Engineer: The target is the phospholipase A2 domain-containing protein from Microvirga, and the binder is a small designed protein.
Target sequence: MFHGNWCGAGDADRASPIDALDRACRAHDLCYERHGRGACLCDKAILETTATLVKSPEVPEAVRSKAATVNSLFSAALCTETAKIPR
Starting design, the first baseline: NPNALVNREYTVPKSELPEKADRVKKRYEKVAKRLGFRLETKRRRDSIELEVYDKDNDFLSYFFFRVQ

The two are predicted to dock like this:
């Protein structure tokens, strides 16, 4: 598990997210359940949320650094268009 | 089924396999170099795998490209 209970492909389901980054990962996992794995709209949402977390002074620096990592890793990945929307 | 933060599988026609894998690999190499991550590539006749690990060897990303 990369971070918390939701940031990664581990089996720690149903646990409460531990922080704002973990809440973003939960939203992303649930988004994939609704829209399909790799869906571009889900990746766009986590990219926006992690970019905000990186700039948030109330978020601990260690968590901001991990948010920057998540942002970079999803930015470089090719997502799947679920409604044939070019992005 | 690797446990990774980013986990993608692509099924593509054989003629598209090298190009699609190279697009993702080039993007991830830039990220990996900037952040000090390690990227490993395994190329086979009908598949390509990309694996990304952080400096602590935590598995971050897995990409599997296979022929249709």
């Amino acid at each position: 598990m990369f971070h918390g209970n939701w940031c990664g492909a581990g089996d720690a389901d149903r646990a409460s997210p531990i922080d704002a980054l973990d809440r973003a990962c939960r939203a992303h996992d649930l988004c994939y359940e609704r829209h399909g794995r790799g869906a571009c709209l889900c990746d766009k949402a986590i990219l926006e949320t992690t970019a905000t977390l990186v700039k948030s002074p109330e978020v601990p620096e260690a968590v901001r650094s991990k948010a920057a990592t998540v942002n970079s890793l999803f930015s470089a990945a090719l997502c799947t268009e679920t409604a044939k929307i070019p992005r | 089924n690797p446990n990774a933060l980013v986990n993608r599988e692509y099924t593509v026609p054989k003629s598209e396999l090298p190009e699609k894998a190279d697009r993702v690999k080039k993007r991830y190499e830039k990220v990996a170099k900037r952040l000090g991550f390690r990227l490993e590539t395994k190329r086979r006749r009908d598949s390509i795998e990309l694996e990304v690990y952080d400096k602590d060897n935590d598995f971050l990303s897995y990409f599997f490209f296979r022929v249709q």
All the structures and binding effects we discuss are computed predictions; none has been measured.
The first mutant combines L to F at position 5, R to H at position 8, V to A at position 31 and F to Y at position 63. Where does it stand relative to the baseline in terms of binding the target?

Analyst: Behind the baseline, by a plain margin, in predicted binding. In the baseline, L5 sits in a loop against the target's F2, C7, V70 and F74. R8, on the first strand, pairs with the target's D43 and hydrogen-bonds to Y32 and the backbone of L78. V31, on the helix, touches S72, and F63, on the last strand, touches A77. The mutant's predicted pose is too uncertain to show what replaces these contacts. H is usually less charged than R, so a weaker pairing with D43 may contribute, but four changes came together and none can be singled out. The baseline stays.

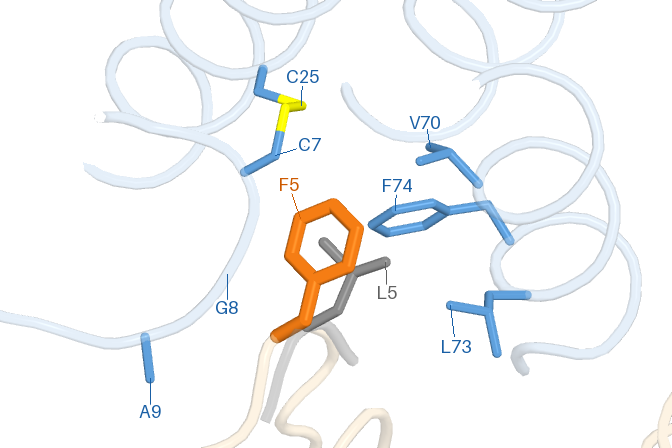
Close-up of L to F at position 5, old side chain gray and new one orange, with the target's C7, G8, A9, C25, V70, L73 and F74 in blue. These views use one predicted model apiece and draw its polar contacts as dashes; only those that persist from model to model count as bonds in the text.

Engineer: Next, N to W at position 7, R to E at position 8, V to M at position 24 and L to F at position 60. Claim: this mutant and the baseline bind the target about equally. True or false?

Analyst: False; the mutant is predicted to bind far worse. N7 and R8 are neighbors on the first strand: N7 hydrogen-bonds to the target's R37, and R8 pairs with D43. V24 covers L78 from the helix, while L60, on the last strand, rests on F2 and L73. No trustworthy pose emerges for the mutant, so its new contacts are unknown. E at position 8 would put a negative charge near D43, a likely repulsion, though the other three substitutions could matter as much. The baseline is unchanged.

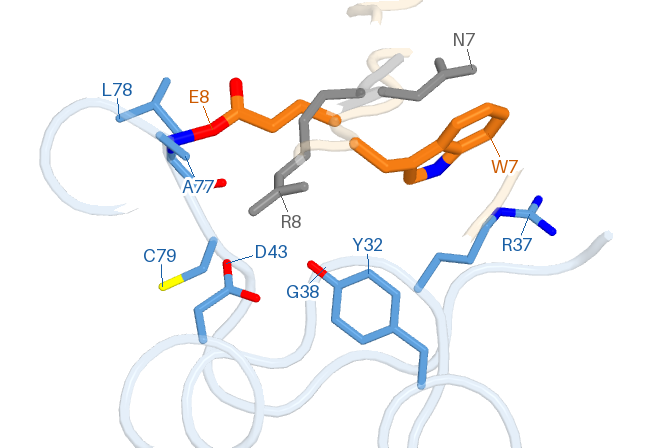
Close-up of R to E at position 8 and N to W at position 7, with the target's Y32, R37, G38, D43, A77, L78 and C79.

Engineer: Now a single substitution, S to V at position 61. Does it undermine what the baseline already does well against the target?

Analyst: No, it builds on it, with a large predicted gain. Position 61 is on the last strand, next to L60. S61 only grazes the target's L73, whereas V61 settles against it. Elsewhere, Y28 gains a hydrogen bond to the backbone of A77 and D58 gains contact with F2, while K20 loses its contact with L78. The likely reason is that a greasy side chain suits the greasy L73 better than a small polar one. V61 is carried forward in the new baseline.

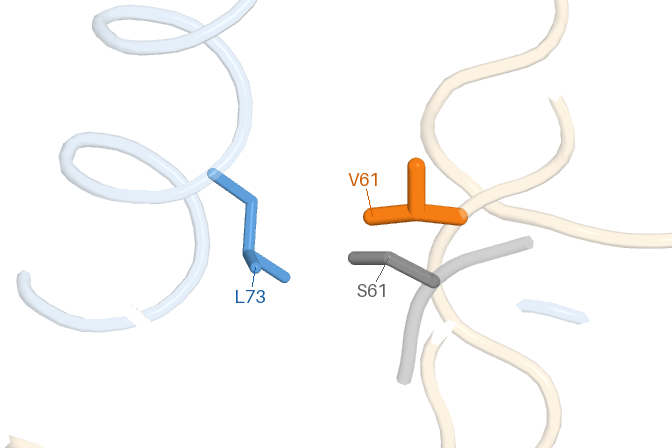
Close-up of S to V at position 61, with the target's L73.

Engineer: On that baseline, take L to Q at position 5. Would it be considered an affinity-maturing change?

Analyst: No, it is predicted to erode affinity, plainly. L5 lies against the target's C7, V70 and F74. Q5 keeps C7 and F74, touches G8 and adds a hydrogen bond to G8's backbone, but it loses V70, and V61 loses its contact with L73. The new hydrogen bond evidently doesn't compensate in the model. A polar side chain probably suits this largely hydrophobic patch poorly. L5 stays.

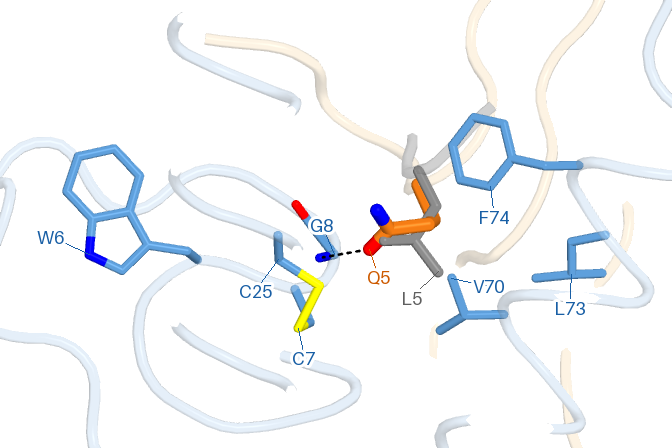
Close-up of L to Q at position 5, with the target's W6, C7, G8, C25, V70, L73 and F74.

Engineer: The next mutant has N to G at position 3, Y to I at position 28, F to L at position 59 and L to I at position 60. Choose one label: beneficial, detrimental or neutral.

Analyst: Detrimental, plainly so, by prediction. Y28, on the helix, touches the target's L73, A76 and A77 and hydrogen-bonds to the backbone of L73 and A77. I28 keeps only A76. G3 nearly loses A9, I60 keeps L73 but not F2, and position 59 has no steady contact either way. N7 and D58 also lose contacts, while V31 gains S72. I cannot form Y's side-chain hydrogen bonds, which may explain part of the drop, but the four substitutions aren't separated. The baseline holds.

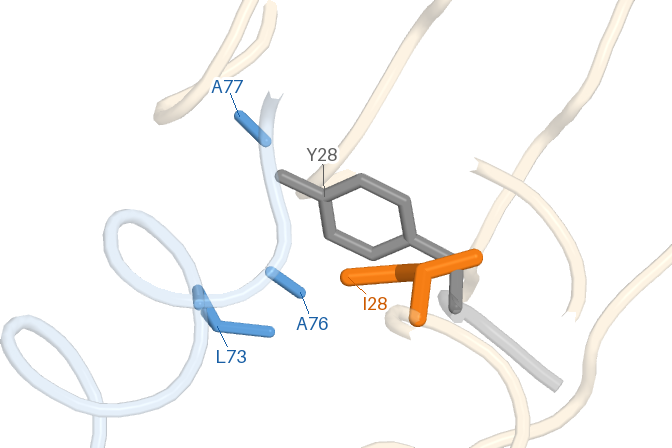
Close-up of Y to I at position 28, with the target's L73, A76 and A77.

Engineer: Then P to N at position 2, L to M at position 5, F to Y at position 37 and L to G at position 60. Rate the set: helps, hurts or neutral?

Analyst: Hurts, and the predicted loss is large. M5 keeps L5's contacts with the target's C7, V70 and F74. In the loop after the helix, Y37 trades T69 for L73. Position 2 makes only marginal contact before and after. G60 loses both F2 and L73; F59 moves onto those two residues, and V31 gains S72, but D58 loses F2. Glycine has no side chain to fill the space L60 occupied, a plausible contributor, though the combination doesn't prove it. The baseline remains.

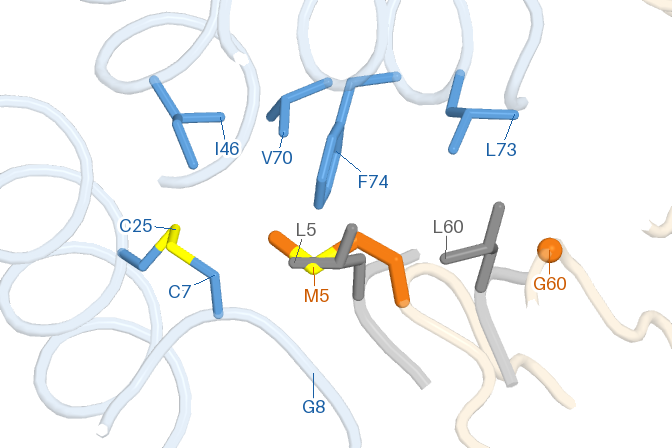
Close-up of L to M at position 5 and L to G at position 60, with the target's C7, G8, C25, I46, V70, L73 and F74.

Engineer: Consider D to F at position 58 by itself. Where does that mutant stand relative to the baseline?

Analyst: Behind the baseline, plainly, in the predictions. D58 sits in the loop before the last strand, where it touches the target's M1 and F2 and hydrogen-bonds to the backbone of M1. F58 only skims M1. Swapping a polar side chain for a large hydrophobic ring probably suits this spot at the edge of the target's first residues less well. D58 stays.

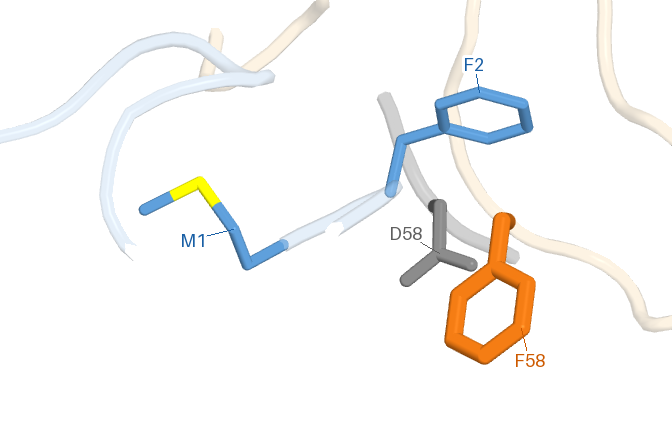
Close-up of D to F at position 58, with the target's M1 and F2.

Engineer: Next come N to D at position 3, L to Y at position 5, V to K at position 6 and E to D at position 9. Claim: this mutant and the baseline bind about equally. True or false?

Analyst: False; the mutant is predicted to bind far worse. In the baseline, N3 touches the target's A9, L5 covers C7, V70 and F74, and V6, on the first strand, lies on L73 and F74. E9 only brushes R37. The mutant's placement can't be modelled with confidence, so its contacts can't be read. K at position 6 would bring a positive charge to a greasy surface, a probable cost, but one that can't be isolated here. The baseline is kept.

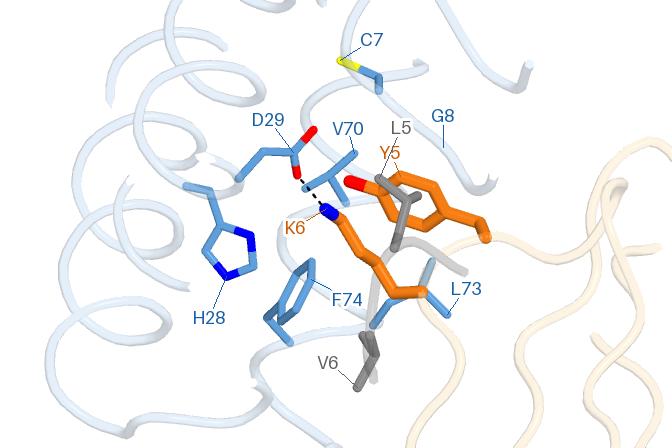
Close-up of L to Y at position 5 and V to K at position 6, with the target's C7, G8, H28, D29, V70, L73 and F74.

Engineer: Back to position 58, now D to N. Does this undermine what the baseline already does well?

Analyst: No, it keeps pace; predicted binding is about the same. N58 touches the target's M1 and F2 only lightly, and D58's hydrogen bond to the backbone of M1 is absent from this model. N is close to D in size and still polar, which may be why the change is tolerated. Losing that hydrogen bond evidently carries little predicted cost. With no clear gain, the baseline keeps D58.

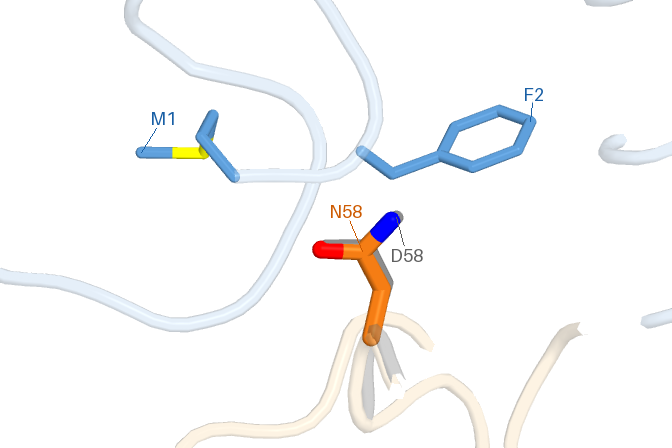
Close-up of D to N at position 58, with the target's M1 and F2.

Engineer: And L to V at position 60 alone: would it be considered an affinity-maturing change?

Analyst: No, affinity is predicted to stay flat. V60 touches the same target residues as L60, F2 and L73, although D58 loses its contact with F2. Both side chains are hydrophobic, and the slightly smaller V seems to cover this patch adequately. The baseline keeps L60.

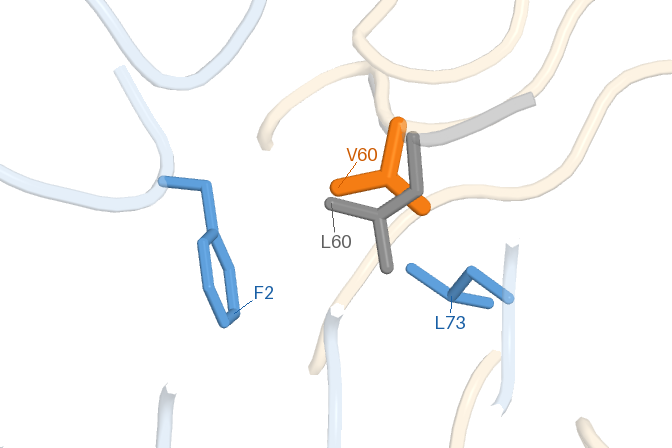
Close-up of L to V at position 60, with the target's F2 and L73.

Engineer: The next mutant has N to E at position 1, Y to R at position 10, Y to R at position 28 and L to M at position 60. Beneficial, detrimental or neutral?

Analyst: Detrimental, with a large predicted loss. Y28 anchors the helix to the target's L73, A76 and A77, with hydrogen bonds to the backbone of L73 and A77. L60 covers F2 and L73, while N1 and Y10 are only marginally in contact, near R37 and A77. The model gives no dependable arrangement for the mutant. Replacing an aromatic ring with a charged chain at position 28 may be costly beside L73 and the alanines, but the blame is shared among four edits. The baseline stands.

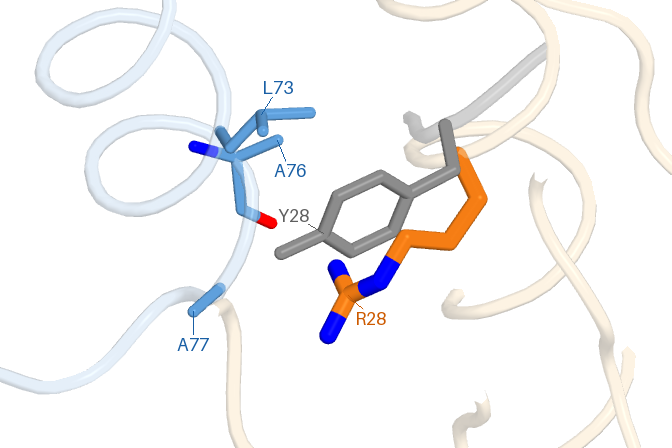
Close-up of Y to R at position 28, laid onto the earlier design's pose, with the target's L73, A76 and A77.

Engineer: Now R to L at position 8, D to N at position 58, L to V at position 60 and F to L at position 64. Helps, hurts or neutral?

Analyst: Helps, by a plain predicted margin. R8 touches the target's G38 and C79 and pairs with D43; L8 gives up that pairing and lies against Y32, R37 and G38 instead. V60 keeps F2 and L73, N58 barely reaches M1, and position 64 has no steady contact before or after. N7's backbone gains a hydrogen bond to R37, and V31 gains S72, while R27 loses its hydrogen bonds to the backbone of S75 and A76. N58 and V60 were each about neutral alone, so the gain may come from L8, L64 or the combination. All four substitutions join V61 in the new baseline.

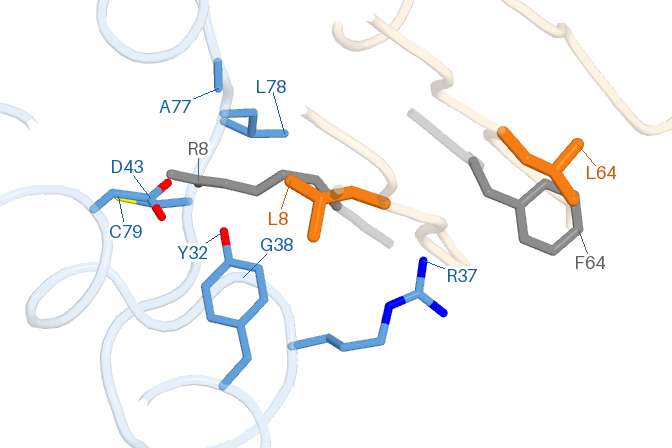
Close-up of R to L at position 8 and F to L at position 64, with the target's Y32, R37, G38, D43, A77, L78 and C79.

Engineer: On that baseline, L to A at position 5, L to F at position 35, F to Y at position 59 and F to W at position 65. Where does this mutant stand?

Analyst: Far behind the baseline, as predicted. A5 only grazes the target's G8, L73 and F74, where L5 rested on F2, C7, V70 and F74. On the helix, F35 gains firmer contact with T69 and S72. Position 59 stays without steady contact, W65 loses F65's contact with L78, and Y10 loses L78 too. A is much smaller than L, so a poorly filled patch at position 5 is a reasonable suspect, though not an isolated one. The baseline is retained.

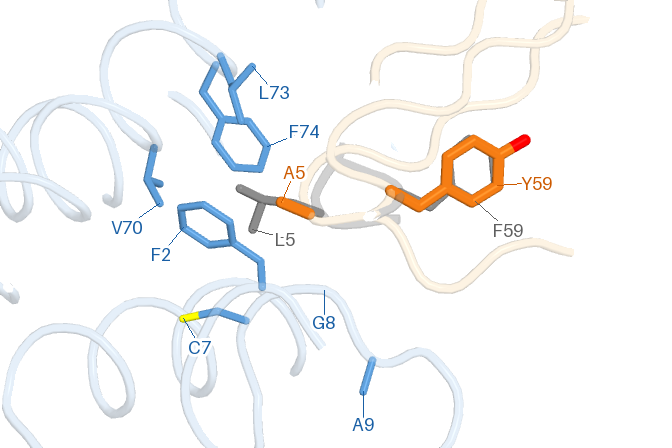
Close-up of L to A at position 5 and F to Y at position 59, with the target's F2, C7, G8, A9, V70, L73 and F74.

Engineer: Then R to K at position 34. Claim: the mutant and the baseline bind about equally. True or false?

Analyst: True, about equally, by prediction. R34, on the helix, hydrogen-bonds to the target's S72, while K34 barely reaches it. The positive charge is preserved, which may help explain the tolerance, and the hydrogen bond appears to add little. R34 stays in the baseline.

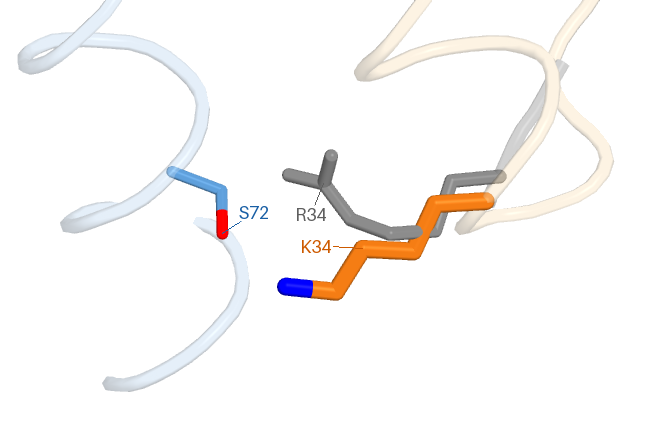
Close-up of R to K at position 34, with the target's S72.

Engineer: Position 60 again, V to Y this time. Does it undermine what the baseline already does well?

Analyst: Yes, it undermines it, with a large predicted loss. Y60 still touches the target's F2 but loses L73. R27 regains hydrogen bonds to the backbone of S75 and A76, yet that doesn't rescue the prediction. The much larger, partly polar Y probably fits poorly where V and L both do well. V60 stays.

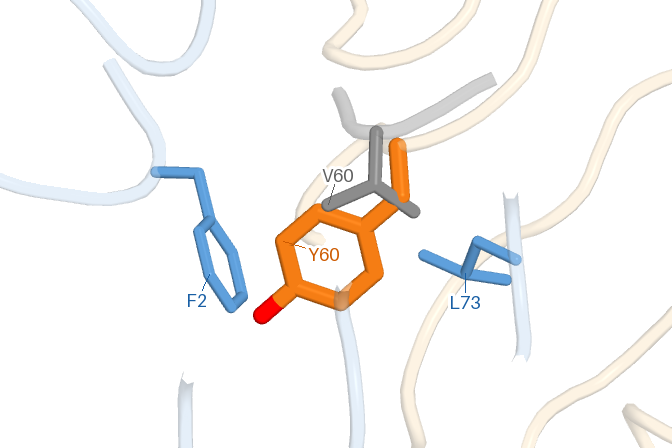
Close-up of V to Y at position 60, with the target's F2 and L73.

Engineer: What about R to E at position 27: would it be considered affinity-maturing?

Analyst: No, it is predicted to erode affinity, plainly. Both R27 and E27 touch the target's A76 from the helix, so the listed contacts don't explain the drop. The reversal from positive to negative charge is the obvious candidate, but only an inference. The baseline keeps R27.

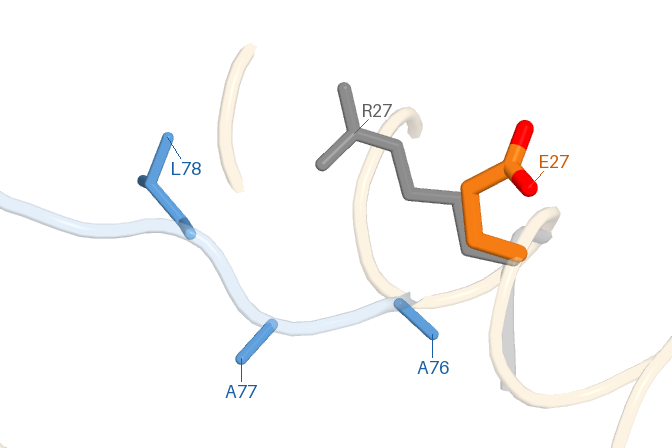
Close-up of R to E at position 27, with the target's A76, A77 and L78.

Engineer: One more substitution at position 60, V to I. Beneficial, detrimental or neutral?

Analyst: Detrimental, plainly, in the model. I60 keeps the target's L73 but loses F2, and V31 loses S72. R27 again gains hydrogen bonds to the backbone of S75 and A76 without offsetting the loss. L is as large as I and performs about as well as V here, so bulk alone can't be the reason; side-chain shape may matter. V60 remains.

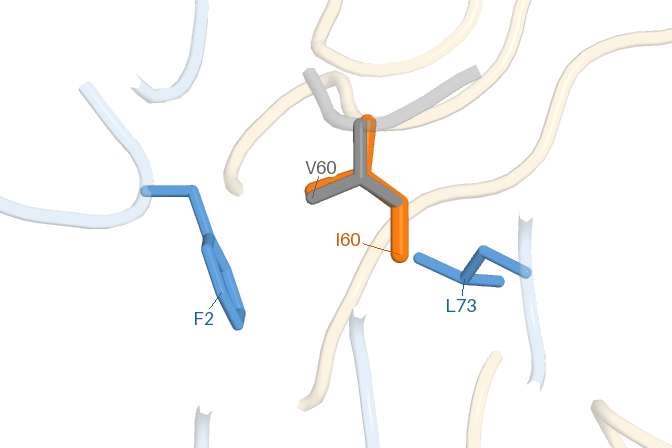
Close-up of V to I at position 60, with the target's F2 and L73.

Engineer: Now F to L at position 63. Helps, hurts or neutral?

Analyst: Helps, by a plain predicted margin. F63, on the last strand, touches the target's A77; L63 has no steady contact. Meanwhile R27 regains its hydrogen bonds to the backbone of S75 and A76. Those bonds also appeared in both weaker mutants at position 60, so they can't be taken as the cause, and the contacts leave the gain largely unexplained. L63 is carried into the new baseline.

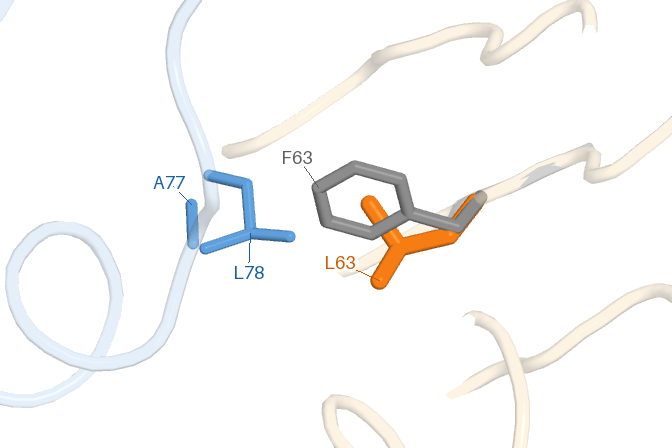
Close-up of F to L at position 63, with the target's A77 and L78.

Engineer: On that baseline, R to K at position 23. Where does the mutant stand?

Analyst: Level with the baseline, by prediction. R23, on the helix, barely meets the target's L78, and K23 has no steady contact. A like-charged swap at such a marginal position would be expected to change little. R23 stays.

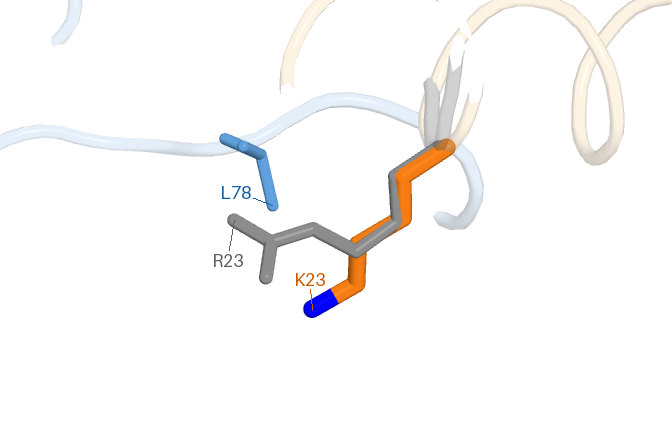
Close-up of R to K at position 23, with the target's L78.

Engineer: Which design is best overall, and how does it differ from the start?

Analyst: The baseline with L63 is the best, and its predicted binding is far better than the starting design's. It carries L8, N58, V60, V61, L63 and L64.
Final design: NPNALVNLEYTVPKSELPEKADRVKKRYEKVAKRLGFRLETKRRRDSIELEVYDKDNNFVVYLLFRVQ

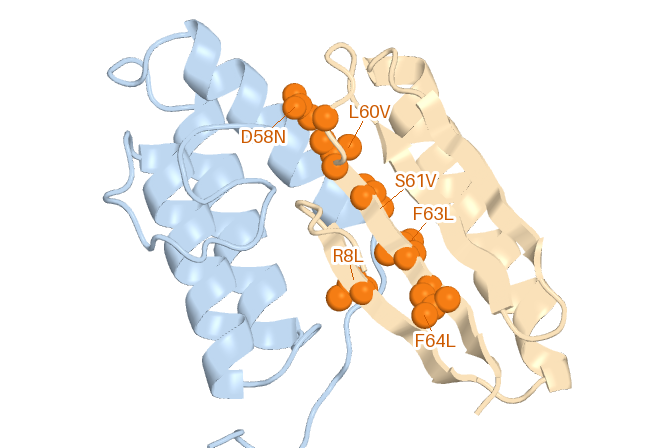
The whole final complex, target pale blue and binder pale orange, with the side chains that differ from the start as orange spheres.

Engineer: What does this target want from a binder?

Analyst: The predictions favor a greasy core with selective polar contacts around it. At position 5, keep L over the target's C7, V70 and F74: Q is worse alone, and F, M, Y and A all appear in losing combinations. V6 belongs to the same hydrophobic surface, on L73 and F74. Position 61 favors V over S against L73. Position 60 favors V or L over F2 and L73; avoid I and especially Y, and be wary of G.

On the helix, Y28 combines ring contacts with hydrogen bonds to the backbone of L73 and A77, and both mutants that replace it lose, though always alongside other edits. Keep R27 positive rather than negative near A76. Positions 23 and 34 accept either R or K.

At the edges, position 58 favors a small polar side chain, D or N, near M1 and F2, over a bulky F. Near the target's R37, the final model uses N7 for hydrogen bonds and E9 for a salt bridge. L8 is a promising choice beside Y32, but its benefit was never isolated. L63 is favored over F63 even without a steady contact, a reminder that visible contacts don't account for every predicted gain.